# Reviewing a minibinder for an archaeal gamma carbonic anhydrase family protein

Target, from a Candidatus Helarchaeota archaeon: MFGRFASYQPKIAPSAFIAPNSVIVGNVTIGENCVIWFGVVIRGAENEIIIGEQTIIEDNCVIHGTNPIRIGNNVIIGHNSVIHSCRIEDEVLIGPNVCIYDGAEIEKGAMIGINSVIQPKQKIESEKFYQGNPIAKKIKKVKVDLERNRRYIEKNIVQAREFKKKFVKI

Starting binder, 81 residues: SKEEKEEKLSKEIRDLIRQAREVVRLKEKSKGDPALQEKFKKEVKYLEEEFTKAWQKVKKTDNEELEDLFVELFLAIMAVS

A model of the two together, with the target as the first chain:
């Protein structure tokens, strides 16, 4: 479902997949080859939400806030995660059931483990793994495997296209 | 001993990584088979529960091998999606 809020309406690249029951409202930009799975809410109203290219947002994620949100390219956001007014750089991997609060900055290639909470204005360092609620441990030696990330993203794109062909609303 | 506990934890995490990789294959086999889909859901839930239990042990250690294995486990579970 797409909605305009005042003069603001979503701008969604033609190659992006948006699941039928996802809600995208207002000042939202979504780049090429993104996959937005089921039950996702992206509520921008006047507030700008920018999502780059080849980014995967899994089921039941919520993206909202009172300040701008920027999510980069090749980002993976695991199901049931909540993204408030924050900046997520390219190639970040976010596990399921993560909460990210206002002003957080997540640098390129960082990884956030399952069930973690990123506190307001917290800075998450590039190419490191963070885990905990609240974050209790930073693991310094994380290698970004671009080939694995690309395969995961391509798998999602293929699955989305198959779904689009086979889905019949009843 | 500390070394024995860390060896045991290392084996536990390696076993979970192997299980996560098997669950990826189960996802494909389960298409169109309700019994296998139910097994798949149970295996995912088990992996997520065991990930949480492993974290409680890993967060208390300074062992870099265990930390690396824990990150591998995270990545293996992410691949189940």
């Amino acid at each position: 479902m797409f909605g305009r809020f005042a003069s603001y309406q979503p701008k969604i690249a033609p190659s992006a997949f948006i699941a039928p029951n996802s809600v995208i409202v207002g000042n939202v930009t979504i780049g090429e080859n993104c996959v937005i799975w089921f039950g996702v809410v992206i509520r921008g109203a006047e507030n700008e939400i920018i999502i780059g290219e080849q980014t995967i947002i899994e089921d039941n994620c919520v993206i909202h806030g009172t300040n701008p949100i920027r999510i980069g390219n090749n980002v993976i956001i695991g199901h049931n995660s909540v993204i408030h007014s924050c900046r997520i750089e390219d190639e970040v991997l976010i596990g399921p059931n993560v909460c990210i609060y206002d002003g957080a900055e997540i640098e390129k290639g960082a990884m956030i483990g399952i069930n973690s909470v990123i506190q307001p204005k917290q800075k998450i360092e590039s190419e490191k793994f963070y885990q905990g609620n609240p974050i209790a441990k930073k693991i310094k030696k994380v290698k970004v495997d671009l080939e694995r990330n690309r395969r995961y993203i391509e798998k999602n794109i293929v699955q989305a296209r198959e779904f689009k062909k086979k889905f019949v609303k009843i | 001993s500390k070394e024995e506990k860390e060896e045991k934890l290392s084996k536990e995490i390696r076993d979970l990584i192997r299980q996560a990789r098997e669950v990826v294959r189960l996802k494909e086999k389960s298409k169109g088979d309700p019994a296998l889909q139910e097994k798949f859901k149970k295996e995912v839930k088990y992996l997520e529960e065991e990930f949480t239990k492993a974290w409680q042990k890993v967060k208390k250690t300074d062992n870099e091998e265990l930390e690396d294995l824990f990150v591998e486990l995270f990545l293996a579970i992410m691949a189940v999606s």

The target site combined a largely nonpolar loop patch (Leu93, Gly95, Pro96, Met111 to Ile114), strand residues (Phe129, Gln131, Ala136, Lys137, Ile139) and a helix bearing Arg148 and Tyr152. The binder faced it mainly with its second and third helices.

All structures and binding effects here were computed, and none was measured. Each trial altered the template, meaning the best design up to that point.

## Trial 1: T52E and A79D

Binder Thr52, in helix 2, grazed target Asn115, while Ala79, in helix 3, brushed target Tyr152 and Lys155. Together, the replacements yielded a tighter predicted binder, which became the template. Glu52 still only grazed Asn115, but Asp79 formed a salt bridge with target Arg148. That charge pairing plausibly outweighed some lost packing nearby, though neither replacement was tested alone.

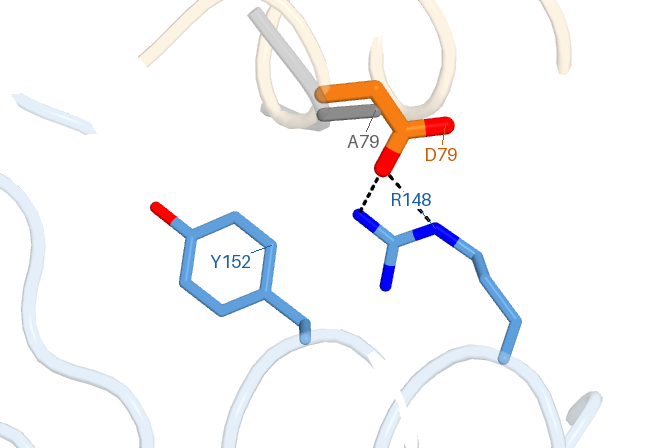
A79D beside target Arg148 and Tyr152, with the old side chain gray, the new one orange and target residues blue. Throughout, dashed lines are the polar contacts of just the one model drawn; the text follows the consensus of the predictions, so the two can differ.

## Trial 2: E52Y, V58T and F74Y

Binder Glu52 lay at the edge of target Asn115, and Val58 made a backbone hydrogen bond with target Lys137. Phe74, in helix 3, sat among target Leu93, Gly95, Met111, Gly113, Ile114 and Phe129. This variant was predicted to bind far more loosely and was dropped. It could not be placed reliably on the target. Burying a hydroxyl in the nonpolar pocket may have been costly, but the other replacements could share the blame.

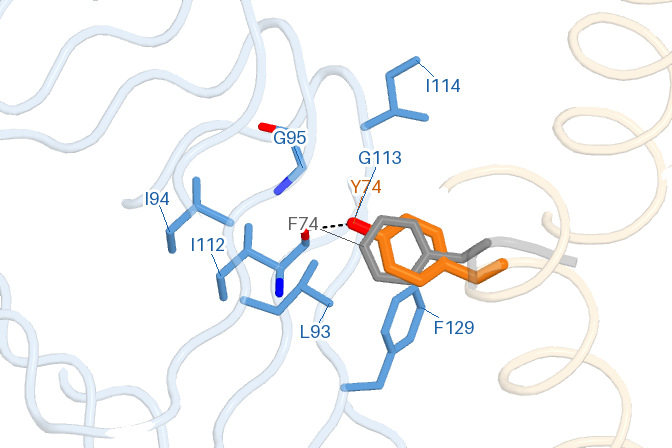
F74Y with target Leu93, Gly95, Ile114, Phe129 and their neighbors.

## Trial 3: W55Q and E67D

Binder Trp55, in helix 2, covered target Gln131, Gly132, Ala136 and Lys137. Glu67, in helix 3, paired with Lys137 and rested against target Ile139. With both replaced, predicted affinity fell steeply, and the template stayed. Asp67 kept the salt bridge, whereas Gln55 merely skimmed Gln131, suggesting that losing the broad indole surface was the larger cost.

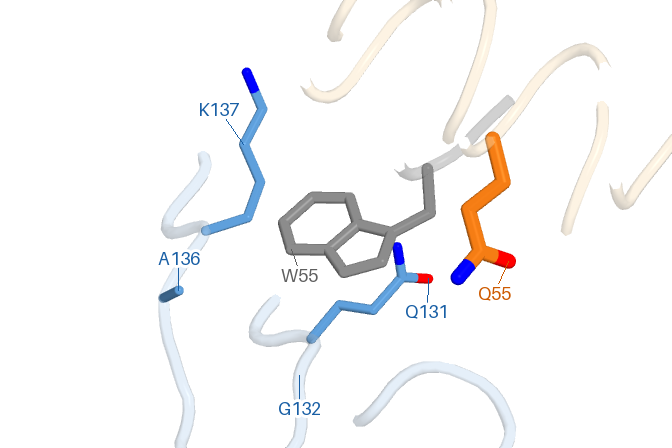
W55Q with target Gln131, Gly132, Ala136 and Lys137.

## Trial 4: E48R and E52A

In binder helix 2, Glu48 had no stable contact and Glu52 lightly touched target Asn115. Swapped into the template, the pair impaired modelled binding and was discarded. Neither new residue engaged the target, and binder Val71 lost contact with target Ile139. These contacts did not clearly explain the decline.

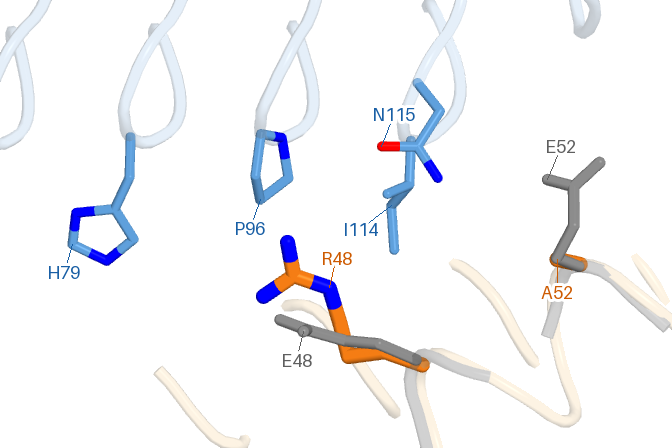
E48R and E52A near target His79, Pro96, Ile114 and Asn115.

## Trial 5: E67K and F70R

Binder Glu67 held its salt bridge to target Lys137, and Phe70, one turn along, leaned on target Phe129 and Gln131. Edited this way, the binder was expected to bind much less strongly, so the template was retained. No dependable bound arrangement emerged. Lysine probably repelled Lys137, while arginine put a charge where an aromatic ring had fitted.

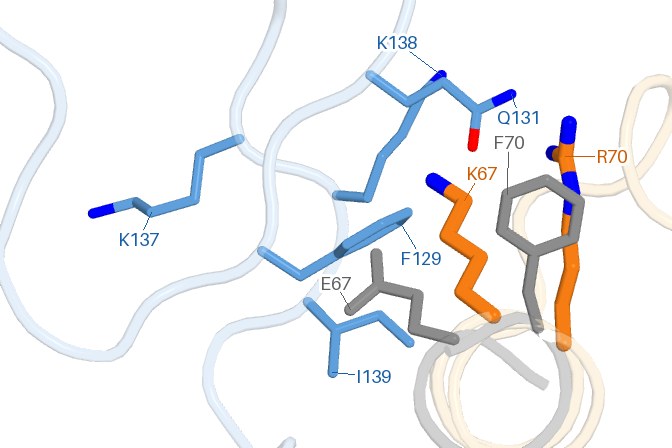
E67K and F70R with target Phe129, Gln131, Lys137, Lys138 and Ile139.

## Trial 6: R25V and F51Y

Binder Arg25, in helix 1, made no lasting contact. Phe51, in helix 2, lay against target Ile114 and Gln131. The variant looked like a better binder in the predictions and became the template. Val25 remained off the interface, while Tyr51 kept the ring's packing and added hydrogen bonds to Gln131 and the Ile114 backbone. Its hydroxyl, supplied with polar partners, was the likelier source of the gain.

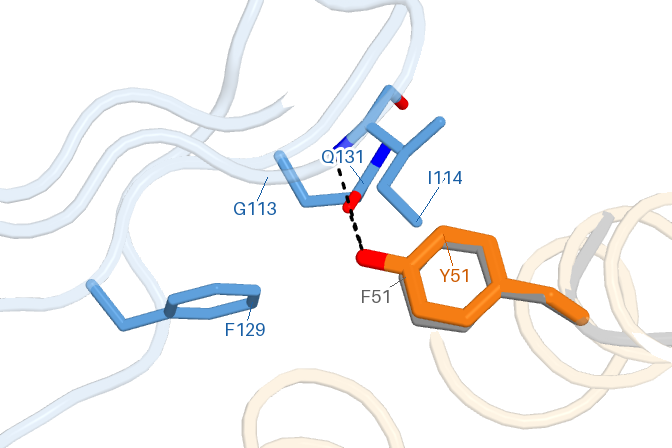
F51Y with target Gly113, Ile114, Phe129 and Gln131.

## Trial 7: E48Y and S81V

Binder Glu48 was still unengaged, and the terminal Ser81 brushed target Glu58, His79 and Tyr152. These replacements yielded a predicted binder roughly equivalent to the template and were not kept. Tyr48 reached target Ile114, and Val81 met His79 with packing and a backbone hydrogen bond. Such peripheral contacts apparently added little.

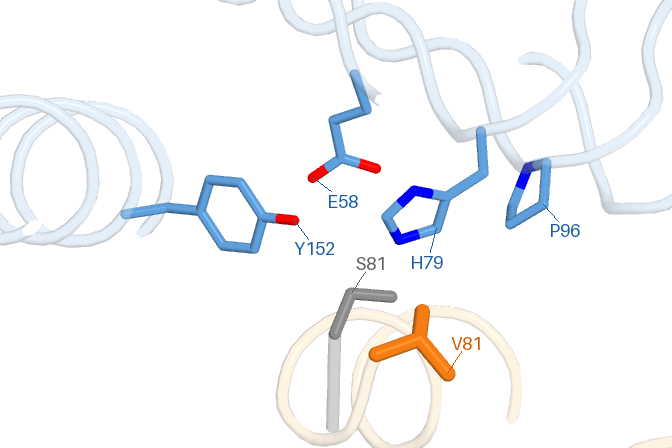
S81V near target Glu58, His79, Pro96 and Tyr152.

## Trial 8: S30A and E48Y

Neither binder Ser30, in helix 1, nor Glu48 consistently touched the target. The variant was computed to bind much like the template, which stayed. Ala30 made no contact, while Tyr48 lay on target Pro96 and Ile114. Covering that nonpolar surface was evidently not enough here.

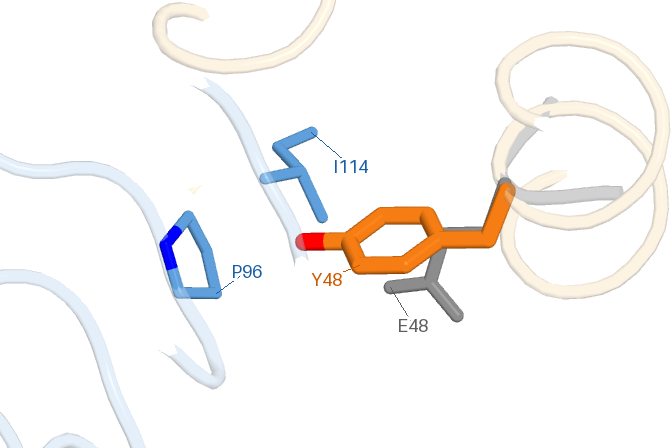
E48Y with target Pro96 and Ile114.

## Trial 9: E48Y, E65L and L66V

Binder Glu65 and Leu66, in helix 3, lacked steady target contacts, as did Glu48. With these replacements, predicted affinity rose, and all three entered the template. Tyr48 again covered target Pro96 and Ile114, while Leu65 and Val66 stayed clear. Binder Trp55 gained packing on target Ala136 and Lys137 but left Ile139, and Val58 also met Lys137. Since E48Y had brought no gain in earlier pairings, the helix 3 replacements may have helped indirectly by adjusting how the helices sat.

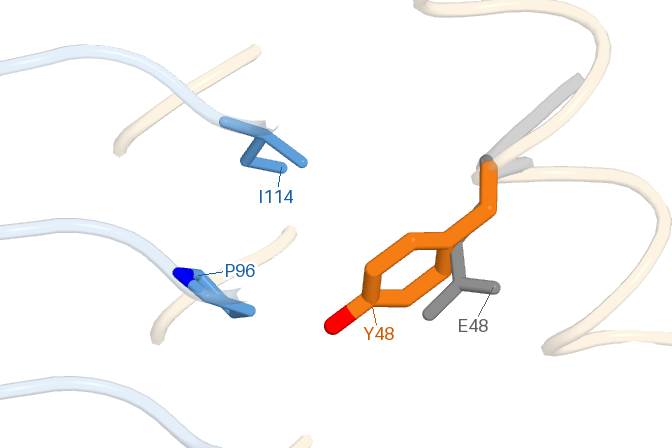
E48Y beside target Pro96 and Ile114.

## Trial 10: E7A and S81V

Binder Glu7, in helix 1, was off the interface, and Ser81 skimmed target Glu58, His79 and Tyr152. The pair left modelled binding essentially unaltered and was set aside. Ala7 touched nothing on the target. Val81 rested on His79, but binder Tyr48 lost target Pro96, perhaps an even trade.

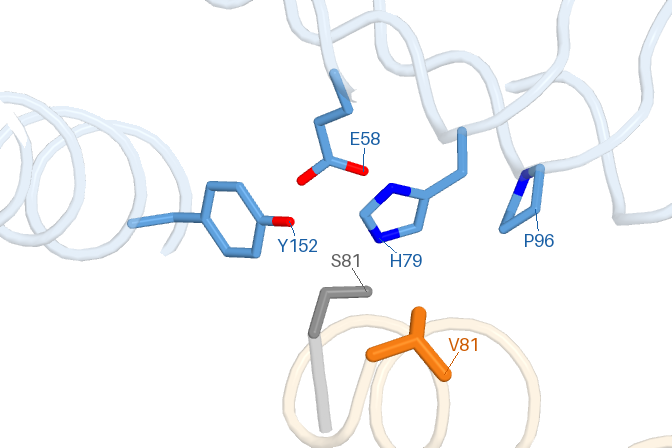
S81V with target Glu58, His79, Pro96 and Tyr152.

## Trial 11: E67Y and F74W

Binder Glu67 paired with target Lys137, and Phe74 filled the pocket between target Leu93 and Phe129. So edited, the binder was predicted to bind far less strongly and was rejected. Tyr67 gave up the salt bridge and shifted to target Phe129, Lys138 and Lys140. Trp74 kept most pocket contacts but lost target Gly95. Binder Tyr51 also lost its hydrogen bond to the target Ile114 backbone. The larger rings may have displaced the helices, at a cost that new salt bridges to Lys140 did not offset.

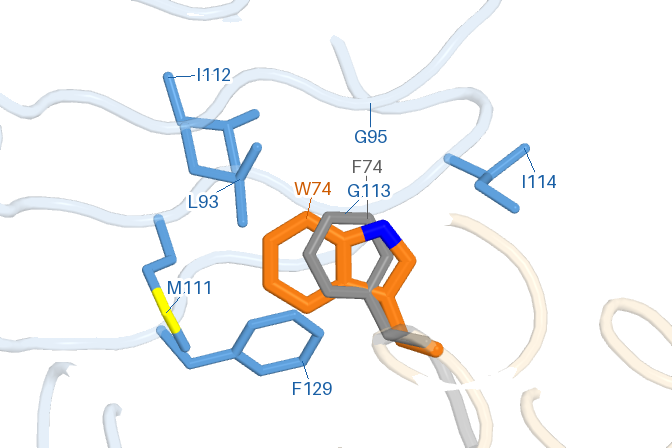
F74W with target Leu93, Gly95, Met111 to Ile114, and Phe129.

## Trial 12: Y48L and F74L

Binder Tyr48 covered target Pro96 and Ile114, beside the pocket occupied by Phe74. The double-leucine variant looked like a worse binder in the models and was dropped. Leu48 only grazed Ile114, and Leu74 no longer reached target Leu93, Gly95, Met111 or Ile112. Nonpolar character alone seemed insufficient without the rings' reach.

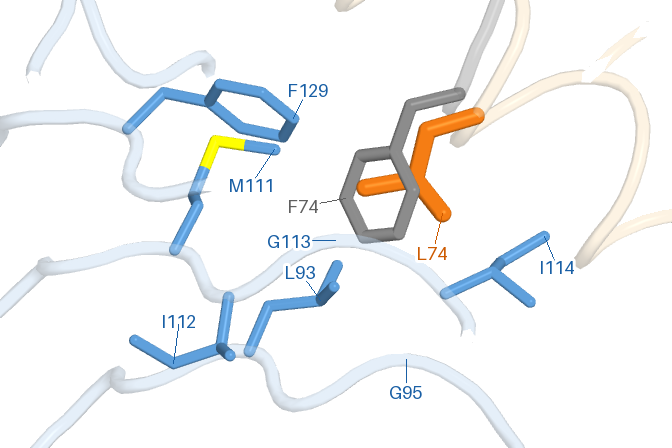
F74L with target Leu93, Gly95, Met111 to Ile114, and Phe129.

## Trial 13: E3A and N63D

Binder Glu3, in helix 1, and Asn63, in the loop before helix 3, had no regular target partners. Replacing them yielded a predicted binder on a par with the template, which stayed. Neither new residue made contact, and a new salt bridge from binder Asp62 to target Lys137 brought no evident benefit.

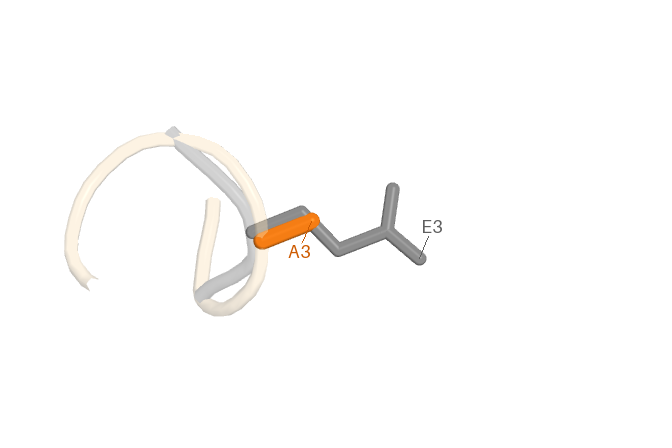
E3A, with no target residue close enough to draw.

## Trial 14: R21K and S81V

Binder Arg21, in helix 1, had no steady contact, and Ser81 sat loosely by target Glu58, His79 and Tyr152. This variant was expected to bind about as tightly as the template and was not adopted. Lys21 stayed clear and Val81 again met His79, while the binder's Tyr48 lost target Pro96 and its Glu52 lost a hydrogen bond to target Asn115. The changes at the rim apparently balanced out.

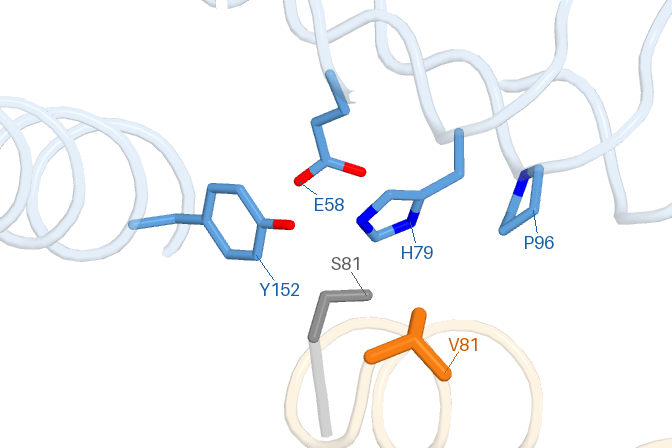
S81V alongside target Glu58, His79, Pro96 and Tyr152.

## Trial 15: E52D, F70I and V71N

Binder Glu52 hydrogen-bonded to target Asn115. Phe70 contacted target Phe129 and Gln131, and Val71 spanned Phe129 and target Ile139. With all three replaced, predicted affinity fell, and the template was kept. The shorter Asp52 lost the hydrogen bond, Ile70 scarcely reached Phe129, and polar Asn71 lost Ile139. Thinner coverage of the target's strands probably contributed, although the effects could not be separated.

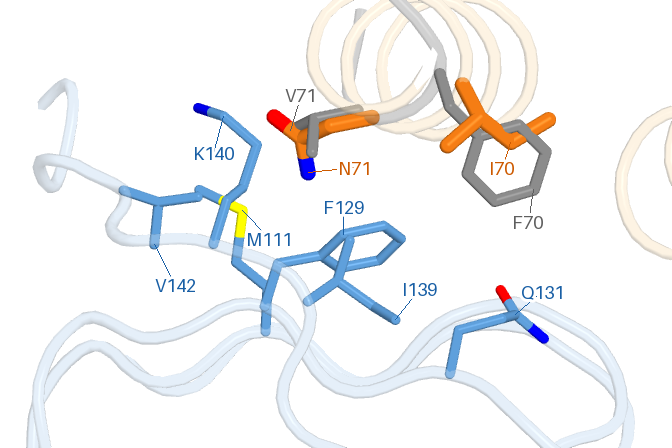
V71N and F70I with target Met111, Phe129, Gln131, Ile139, Lys140 and Val142.

## Trial 16: S10A and S30A

Binder Ser10 and Ser30, both in helix 1, made no sustained target contact. Swapped into the template, the alanines made little difference to computed binding and were not retained. Both stayed off the interface, which likely explained the result, although binder Asp62 again paired with target Lys137.

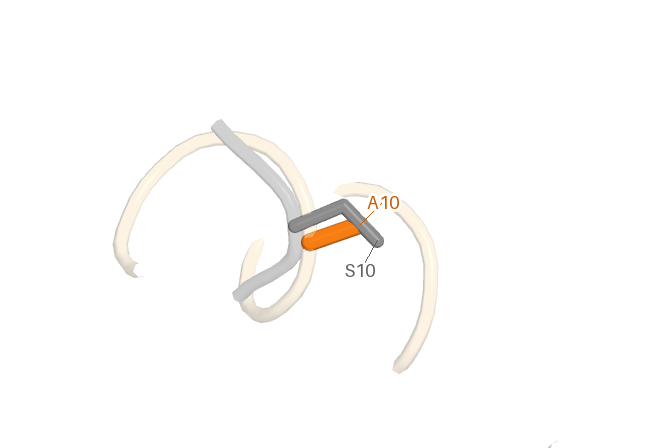
S10A, with no target residue near enough to show.

## What this target wants from a binder

The best design came from trial 9 and carried R25V, E48Y, F51Y, T52E, E65L, L66V and A79D. It was predicted to bind far better than the start, with a confidently modelled interface.

Final sequence: SKEEKEEKLSKEIRDLIRQAREVVVLKEKSKGDPALQEKFKKEVKYLYEEYEKAWQKVKKTDNELVEDLFVELFLAIMDVS

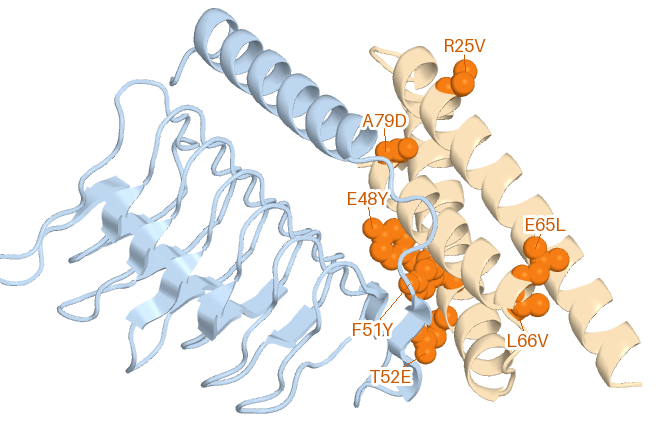
The final complex, with the target pale blue, the binder pale orange and side chains that differ from the start as orange spheres.

The predictions favored an aromatic core on the binder: Phe74 in the pocket around target Leu93, Gly113 and Phe129, Phe70 on Phe129 and Gln131, and Trp55 across Gln131 to Lys137. Tyr51 suited a spot offering both packing and hydrogen bonds, and nonpolar Val71, Ile77 and Met78 filled in around the rings.

At the rim, they favored binder acids facing target bases, Glu67 at Lys137 and Asp79 at Arg148, with Glu52 reaching target Asn115. Binder Tyr48 covered target Pro96 and Ile114 but was not shown to help alone.

Since replacements always came in groups, the cautions are inferences: avoid resizing Phe74 or adding a hydroxyl to it, shrinking Trp55, making binder positions 70 or 71 polar, or removing the negative charge at 67. Replacements in helix 1 and at the binder's C-terminus offered no clear predicted benefit of their own.